User: The target is an HxlR family transcriptional regulator, with this sequence: MKRSQVDGSDNKENISDSQEPYFGYTLSIISGKWKLLIIYYLIKYGTVRYNELQRLLGKITYKTLSSTLKEMQNDGLVHREEYPQIPPKVEYSLTEKGQSLWPIIQEMCQWGENNKEK

The starting antibody Fv is: VH: QVQLQQSGPRLVRPSQTLSLTCAISGDSIEIDYAGSSWIRQSPSRGLEWLGRTKYTSRWHNDYAVSVKSRITVNPDTSRNQFTLQLNSVTPEDTALYYCARSPPGLEPPSYDFAYWGQGTLVTVSS VL: QSALTQPASVSGSPGQSITISCTGTSSDAGLLIFYSWYQQHPDKAPKVLLYEGKPASSGVSSRFSGSKSGNTASLTISGLQAEDQADYHCSSEAVNQQLVFGGGTKLTVL

Modelled complex:
């Protein structure tokens, strides 16, 4: 079976597979500079306080970290736990769904290792 | 200089509880994110991580699935030490037991077993 | 107990380079992103050599190096010396805060 014979003139998106790949969903929940890094650190360290996570990420602003974590929580990737200490402390950890992204992160690390040369 | 000193019995009867203590000097057990672990070693199974206690906003304990129904790791901040309790031991629990500790903080590079105790050979026998 | 597989033994002559492998299964452990190598001489506690392929401290000889390809991590010892004769263990952090060790490799220097 031939894959495609590039004609250059008749490549309509209407002809493409009508079943949308789940790739777009995955992008919608992991896109951006910070989400995969957050998952990486939460796998590495388990449960991490908000301020320590900000410090690990470095240049992230409070506004960006807070909105990013809220998105991740809404997508079911992270668990937020608040402790009624004084002052109050907020910690984040991965849900089972968030942890299931680990094989993807492993492949990203492997690709980076193989391609970051010279 | 972090040093770990182990103590505890070397002979335990089957069905009893194995209790070991690891005293920390040169470092505080309560330092954030520093993990304190128990690992054992036997000829048949090699090195086995058993469990860990770690402080952040509270004490977090993680236990190996193989022993999690029988194990407790407890910090003791007043004595700067942590303990292993392994309930209902059998001869298969005979091993050389180590305590181990990570560096403090979350600085890269990070690794769990930077400092080790001297080891305690525990025999489980009637 | 079979989550990380190492050869039982490896041998080499002084001055040679040798490599010890550590292979993870793909299924359960999410293995070999956060991995370490330990050296253990007889009657002594293990000593950490490498974390994620890098020296764990400045006291680790540059003769020890690490690499990873896919689910296999490798410890390479160049310029083999008699003092390198020891057991070598790999470890990895897995999901759900589980830590696992390989079965260990006995290195014999001929």
């Amino acid at each position: 079976m031939k894959r495609s014979q590039v004609d250059g003139s008749d490549n309509k998106e209407n002809i493409s597979d009508s079943q949308e790949p789940y790739f777009g969903y995955t992008l919608s929940i992991i896109s951006g500079k910070w989400k995969l890094l957050i998952i990486y650190y939460l796998i590495k360290y388990g449960t991490v306080r908000y301020n320590e996570l900000q410090r690990l990420l470095g240049k992230i602003t409070y506004k960006t970290l807070s909105s990013t974590l809220k998105e991740m929580q809404n997508d079911g990737l992270v668990h937020r736990e608040e402790y009624p200490q004084i002052p109050p402390k907020v910690e984040y950890s991965l849900t089972e769904k968030g942890q299931s992204l680990w094989p993807i992160i492993q492949e990203m690390c492997q690709w980076g290792e193989n391609n970051k040369e010279k | 200089q972090v040093q770990l000193q182990q103590s505890g019995p070397r002979l335990v009867r089957p069905s009893q509880t194995l209790s070991l203590t690891c005293a920390i000097s040169g470092d505080s057990i309560e330092i954030d994110y520093a993990g304190s672990s128990w690992i054992r070693q036997s000829p048949s199974r090699g090195l086995e991580w058993l469990g860990r206690t770690k402080y952040t906003s509270r004490w977090h304990n993680d236990y190996a699935v193989s022993v999690k129904s029988r194990i407790t790791v407890n910090p003791d901040t007043s004595r700067n030490q942590f303990t292993l309790q392994l309930n209902s031991v059998t001869p298969e629990d005979t091993a050389l037991y180590y305590c181990a500790r990570s560096p403090p903080g979350l600085e890269p590079p990070s690794y769990d077993f930077a400092y080790w105790g001297q080891g305690t050979l525990v025999t489980v026998s009637s | 107990q079979s989550a990380l597989t190492q050869p039982a033994s490896v041998s080499g002559s002084p001055g040679q380079s040798i490599t010890i492998s550590c292979t993870g299964t793909s299924s359960d452990a999410g293995l070999l992103i956060f991995y370490s190598w330990y050296q253990q001489h007889p009657d002594k506690a293990p000593k950490v050599l490498l974390y994620e392929g890098k020296p764990a401290s400045s006291g680790v000889s540059s003769r020890f190096s690490g690499s990873k390809s896919g689910n296999t991590a490798s410890l390479t010892i160049s310029g083999l010396q008699a003092e390198d004769q020891a057991d070598y263990h790999c470890s990895s952090e897995a999901v759900n805060q589980q830590l696992v060790f390989g079965g260990g490799t006995k290195l014999t220097v001929l």

Advisor: All structures and binding effects discussed here are computed predictions, not experimental measurements.

User: Numbering each chain sequentially, what happens with VH Thr56 to Val and VH Arg58 to Trp?

Advisor: This mutant ranks far worse than the starting sequence. In CDR-H2, Thr56 hydrogen-bonds to target Glu91 and, through its backbone, to target Arg49, while VH Arg58 lies against target Tyr83 and hydrogen-bonds to it. The mutant has no reliably predicted binding position. Valine lacks a hydroxyl and tryptophan is bulky and rigid, so either could upset this polar patch.

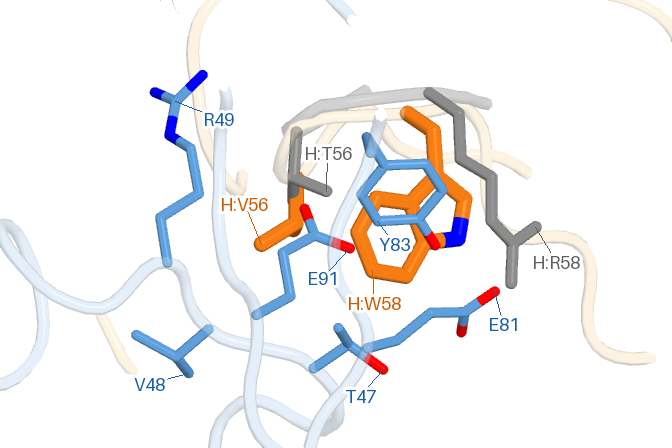
VH Thr56 to Val and Arg58 to Trp, overlaid on the parent pose near target Arg49, Tyr83 and Glu91, with old side chains gray, new ones orange and target residues blue. Here and below, any dashes link polar atoms that lie close in one sampled model; the description keeps to bonds found in a majority of the models.

User: What about VH Ser57 to Lys, between those two?

Advisor: It also ranks far worse. Ser57 nestles among target Arg49, Tyr83, Lys89 and Glu91, hydrogen-bonding to target Gln85 and Glu91. The lysine mutant cannot be placed with confidence. Although it might pair with the glutamate, a long, positive side chain probably fits poorly in a tight space beside two basic residues.

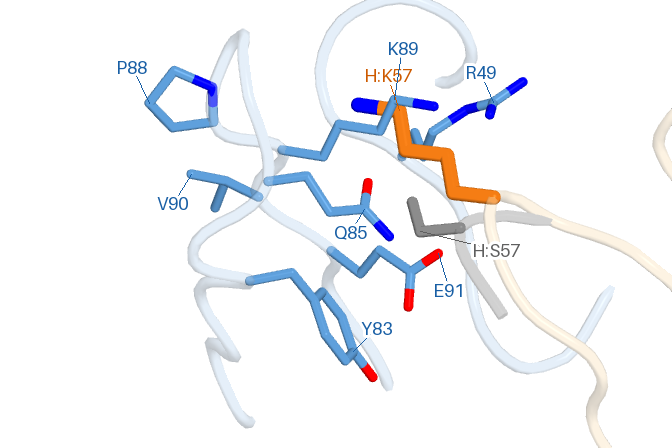
VH Ser57 to Lys, overlaid on the parent pose near target Arg49, Tyr83, Lys89 and Glu91.

User: And VH Asp32 to Gln?

Advisor: Again the mutant ranks far worse. Asp32 in CDR-H1 forms a salt bridge with target Arg49, which neutral glutamine cannot do. The new pose is uncertain, but the lost charge is a likely cause.

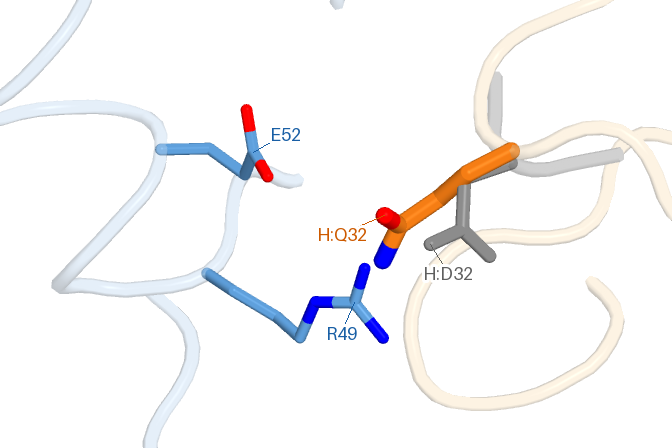
VH Asp32 to Gln, overlaid on the parent pose beside target Arg49 and Glu52.

User: How does VH Pro108 to Ser fare?

Advisor: It ranks better and becomes the parent sequence. Neither residue at this CDR-H3 position touches the target consistently. Elsewhere, VH Leu106 gains packing against target Glu52, and VL Gln97 loses it with target Gly46. The contacts do not clearly explain the gain, though removing proline's backbone constraint may let the loop settle differently.

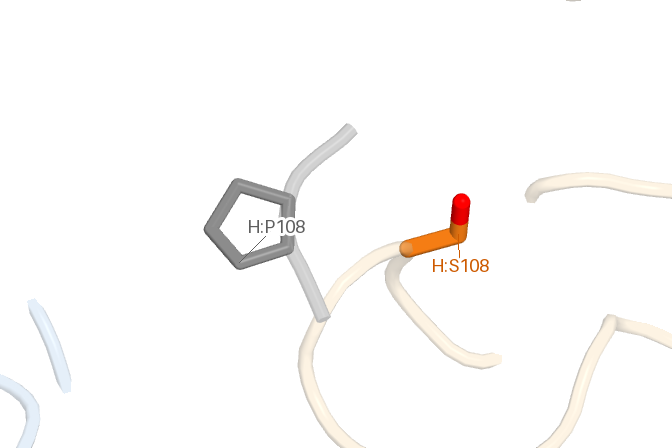
VH Pro108 to Ser, with the old binder overlaid on the new pose and no target residue near enough to draw.

User: What does VL Gly30 to Arg do?

Advisor: That replacement ranks far worse than the new parent sequence. Gly30 in CDR-L1 only grazes target Trp102 and Gln106, and with arginine no dependable pose emerges. There may be too little room for a large side chain, or the loop may need glycine's flexibility.

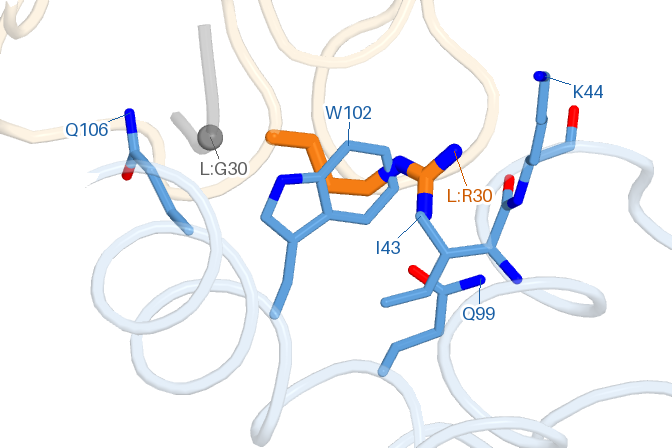
VL Gly30 to Arg, overlaid on the parent pose near target Trp102 and Gln106.

User: What about VL Leu31 to Val with VL Glu93 to Leu?

Advisor: The pair ranks better, and both replacements enter the parent sequence. In CDR-L1, Leu31 makes a backbone hydrogen bond to target Gln106, whereas Val31 packs against target Gln106 and Gln110. In CDR-L3, Glu93 rests on target Trp102, while Leu93 meets target Lys44. VL Ile33 also picks up target Cys109, and VL Gln97 regains target Gly46, although VL Gly70 loses a backbone hydrogen bond to target Gln110. Leucine plausibly suits the lysine's hydrocarbon stem, but neither replacement can be credited alone.

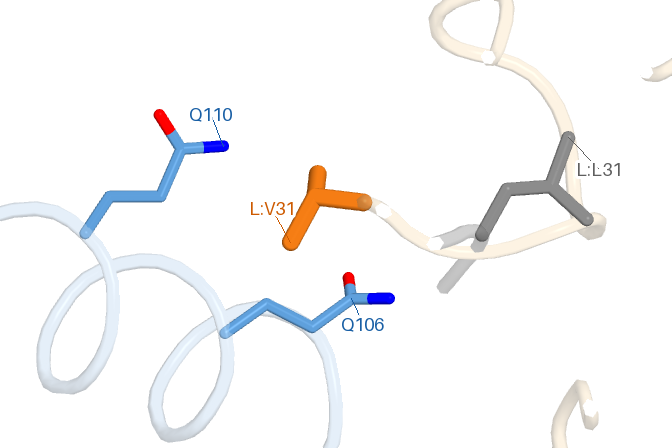
VL Leu31 to Val beside target Gln106 and Gln110.

User: And VH Ser110 to Pro with VL Tyr51 to Val?

Advisor: This mutant ranks better and takes over as the parent sequence. Ser110 in CDR-H3 has no persistent contact, but proline sits against target Lys44 and Tyr45. In the VL framework, Tyr51 hydrogen-bonds to target Lys44, and valine gives up that contact. VL Ile33 gains target Tyr40, while VH Pro109 loses its packing with target Tyr45 and VL Val31 with target Gln110. The proline ring's fit may outweigh these losses, though the two replacements' effects are not separated.

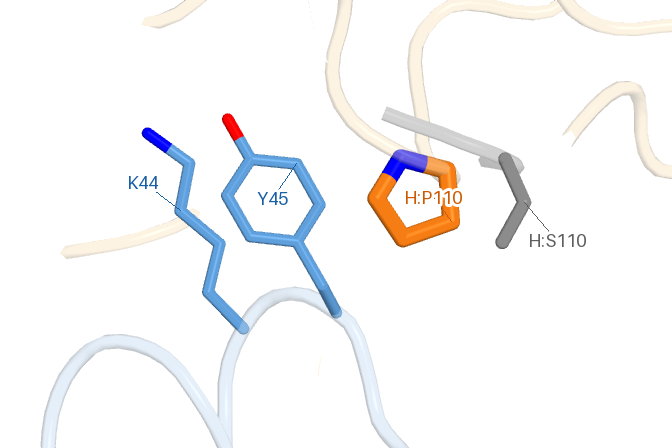
VH Ser110 to Pro beside target Lys44 and Tyr45.

User: How about VL Val31 to Asn and VL Val95 to Leu?

Advisor: The ranking is essentially unchanged, so the parent sequence stays. Asn31 trades valine's packing and backbone hydrogen bond with target Gln106 for contact with target Trp102. In CDR-L3, Leu95 keeps valine's contact with that tryptophan and also reaches target Ile43 and Gln99. VL Ile33, meanwhile, loses target Tyr40. The gains and losses may simply cancel.

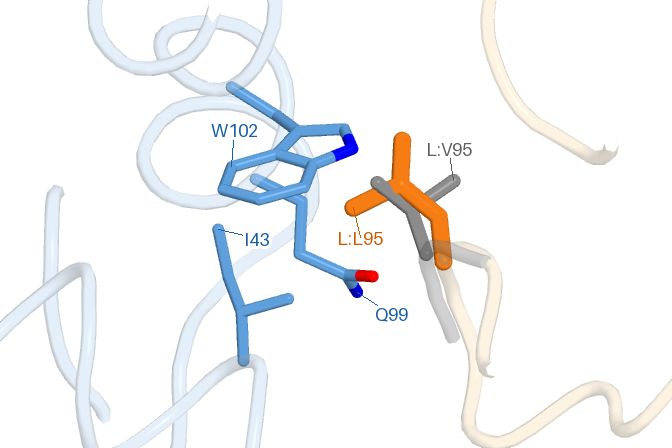
VL Val95 to Leu among target Ile43, Gln99 and Trp102.

User: What happens with VH Leu106 to Phe and VL Phe34 to Tyr?

Advisor: Together they rank far worse. Leu106 in CDR-H3 touches target Tyr45, Glu52 and Leu56, and its backbone hydrogen-bonds to that tyrosine. Phenylalanine reaches target Arg55 but loses the tyrosine entirely. Phe34 in CDR-L1 lies against target Tyr40, Lys44 and Trp102, whereas Tyr34 keeps only the lysine. VH Pro110 also comes away from the target. Extra bulk in VH, a hydroxyl in the aromatic cluster of the VL interface, or both could be responsible.

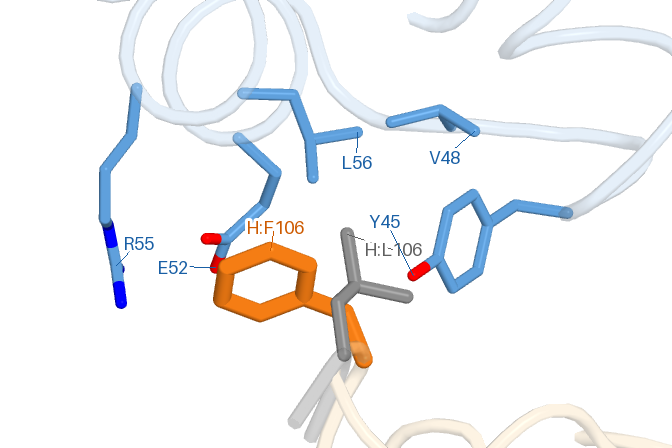
VH Leu106 to Phe near target Tyr45, Glu52, Arg55 and Leu56.

User: What if VL Phe34 to Tyr comes with VL Val31 to Leu instead?

Advisor: This too ranks far worse. Leu31 contacts target Gln106 and Gln110 but lacks valine's backbone hydrogen bond. VL Tyr34 again loses both aromatic partners, VH Pro110 again disengages, and the salt bridge from VL Glu52 to target Lys44 disappears. As the replacement common to both mutants, tyrosine is the main suspect, though it is never tested alone.

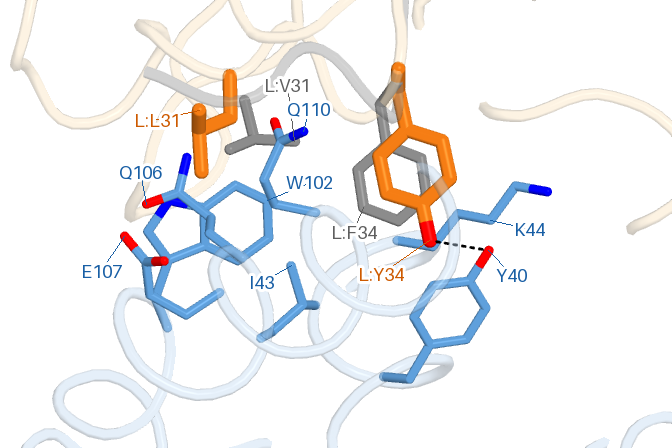
VL Phe34 to Tyr and Val31 to Leu near target Tyr40, Lys44, Trp102 and Gln106.

User: And VH Pro110 to Met by itself?

Advisor: Methionine ranks worse. It holds no steady contact where proline packs against target Lys44 and Tyr45. VL Val31 also loses its hydrogen bond to target Gln106, and VL Ile33 its contact with target Tyr40. This suggests that proline's compact ring or backbone restraint matters more than hydrophobicity alone.

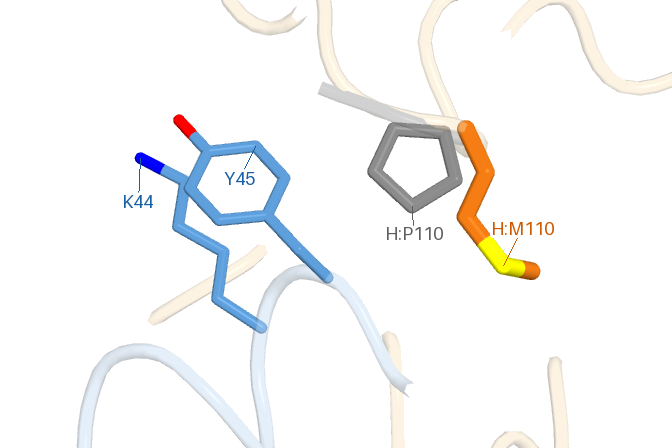
VH Pro110 to Met beside target Lys44 and Tyr45.

User: What about VH Pro109 to Leu with VL Gln97 to Arg?

Advisor: The combination ranks worse. Leu109 in CDR-H3 packs against target Lys44 and Tyr45, which Pro109 only brushes, but neighboring VH Pro110 loses the lysine. Gln97 in CDR-L3 hydrogen-bonds to the backbone of target Ile43 and Lys44 and touches target Gly46, while arginine merely skims target Gln99. Losing those hydrogen bonds may cost more than the new packing returns.

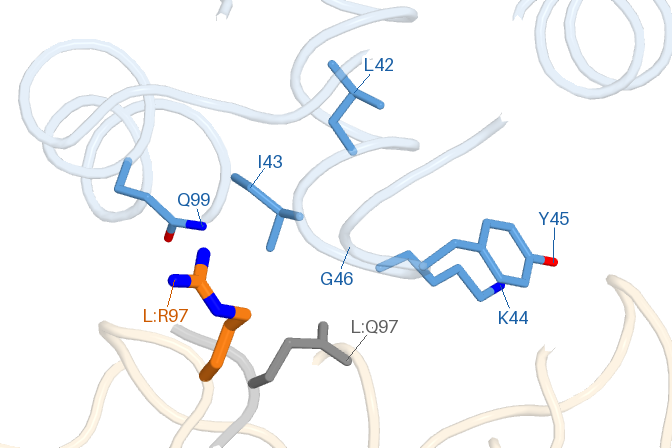
VL Gln97 to Arg near target Ile43, Lys44, Gly46 and Gln99.

User: How do VH Tyr33 to Trp and VH His60 to Tyr compare?

Advisor: They rank worse than the parent sequence. Tyr33 in CDR-H1 packs against target Arg49 and Glu52 and hydrogen-bonds to the arginine's backbone. Tryptophan leaves the arginine, adding contact with target Tyr45 and a hydrogen bond to target Glu52. Tyr60 in CDR-H2 preserves histidine's contacts with target Thr47 and Glu91. VH Arg58 gains a salt bridge to Glu91, but VH Thr56 and Ser57 each lose a hydrogen bond to it, so the larger rings may distort this network.

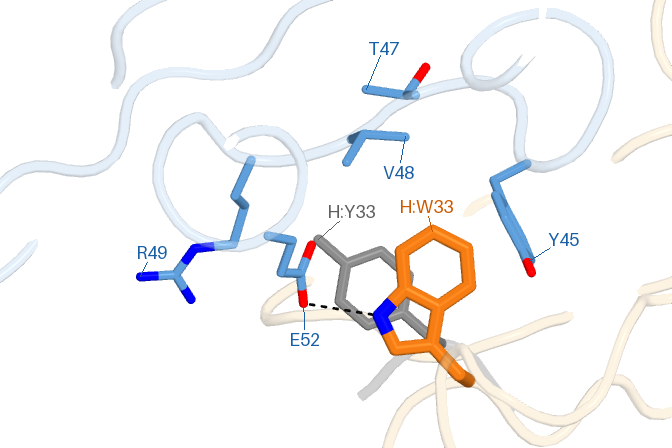
VH Tyr33 to Trp near target Tyr45, Arg49 and Glu52.

User: And VH Thr56 to Gln with VH Arg58 to Gln?

Advisor: This mutant ranks worse as well. Gln58 retains arginine's packing and hydrogen bond with target Tyr83. Gln56, however, turns to target Thr47, giving up threonine's hydrogen bonds to target Arg49 and Glu91. VH Ser57 also loses packing and a backbone hydrogen bond with that glutamate. The contacts point toward position 56 without proving it responsible.

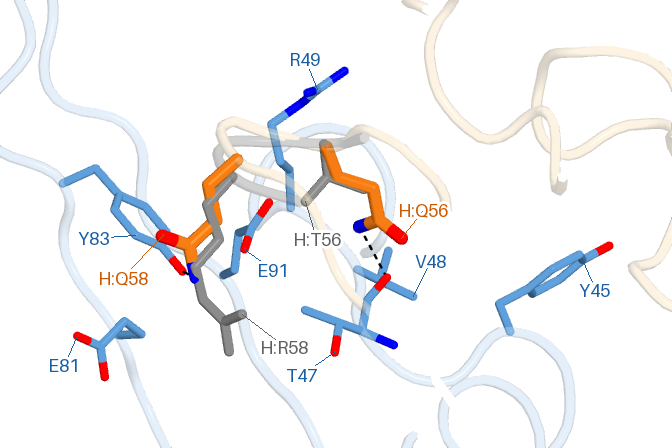
VH Thr56 to Gln and Arg58 to Gln near target Thr47, Arg49, Tyr83 and Glu91.

User: Which sequence ranks best overall?

Advisor: The best carries VH Pro108 to Ser and Ser110 to Pro, plus VL Leu31 to Val, Tyr51 to Val and Glu93 to Leu. It ranks far better than the start, with a confidently predicted interface.

Its sequence is: VH: QVQLQQSGPRLVRPSQTLSLTCAISGDSIEIDYAGSSWIRQSPSRGLEWLGRTKYTSRWHNDYAVSVKSRITVNPDTSRNQFTLQLNSVTPEDTALYYCARSPPGLESPPYDFAYWGQGTLVTVSS VL: QSALTQPASVSGSPGQSITISCTGTSSDAGVLIFYSWYQQHPDKAPKVLLVEGKPASSGVSSRFSGSKSGNTASLTISGLQAEDQADYHCSSLAVNQQLVFGGGTKLTVL

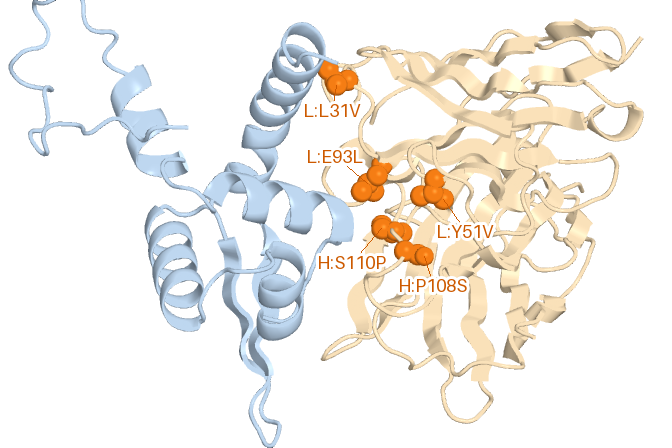
The final complex, with the target pale blue, the binder pale orange and side chains that differ from the start as orange spheres.

User: What does this target want from a binder?

Advisor: Around target Arg49, Tyr83 and Glu91, the predictions favor a closely fitted polar network: negative VH Asp32, the small hydroxyl side chains of VH Thr56 and Ser57, and hydrogen bonds from VH Tyr33, Arg58 and His60.

On the target's helices they favor nonpolar packing, with VH Leu106 and Pro110 against target Tyr45, VL Leu93 against target Lys44, and VL Ile33 and Phe34 against target Tyr40 and Trp102. VL Glu52 adds a salt bridge, and VL Gln97 hydrogen-bonds to the target backbone. Away from direct contact, serine is preferred to proline at VH 108.

The predictions disfavor long, positive side chains at VH 57 and VL 30, loss of the charge at VH 32, and methionine at VH 110. Less certainly, since the evidence comes from paired replacements, they also argue against tyrosine at VL 34, arginine at VL 97, replacing VH Thr56, and added bulk at VH 33 or 106.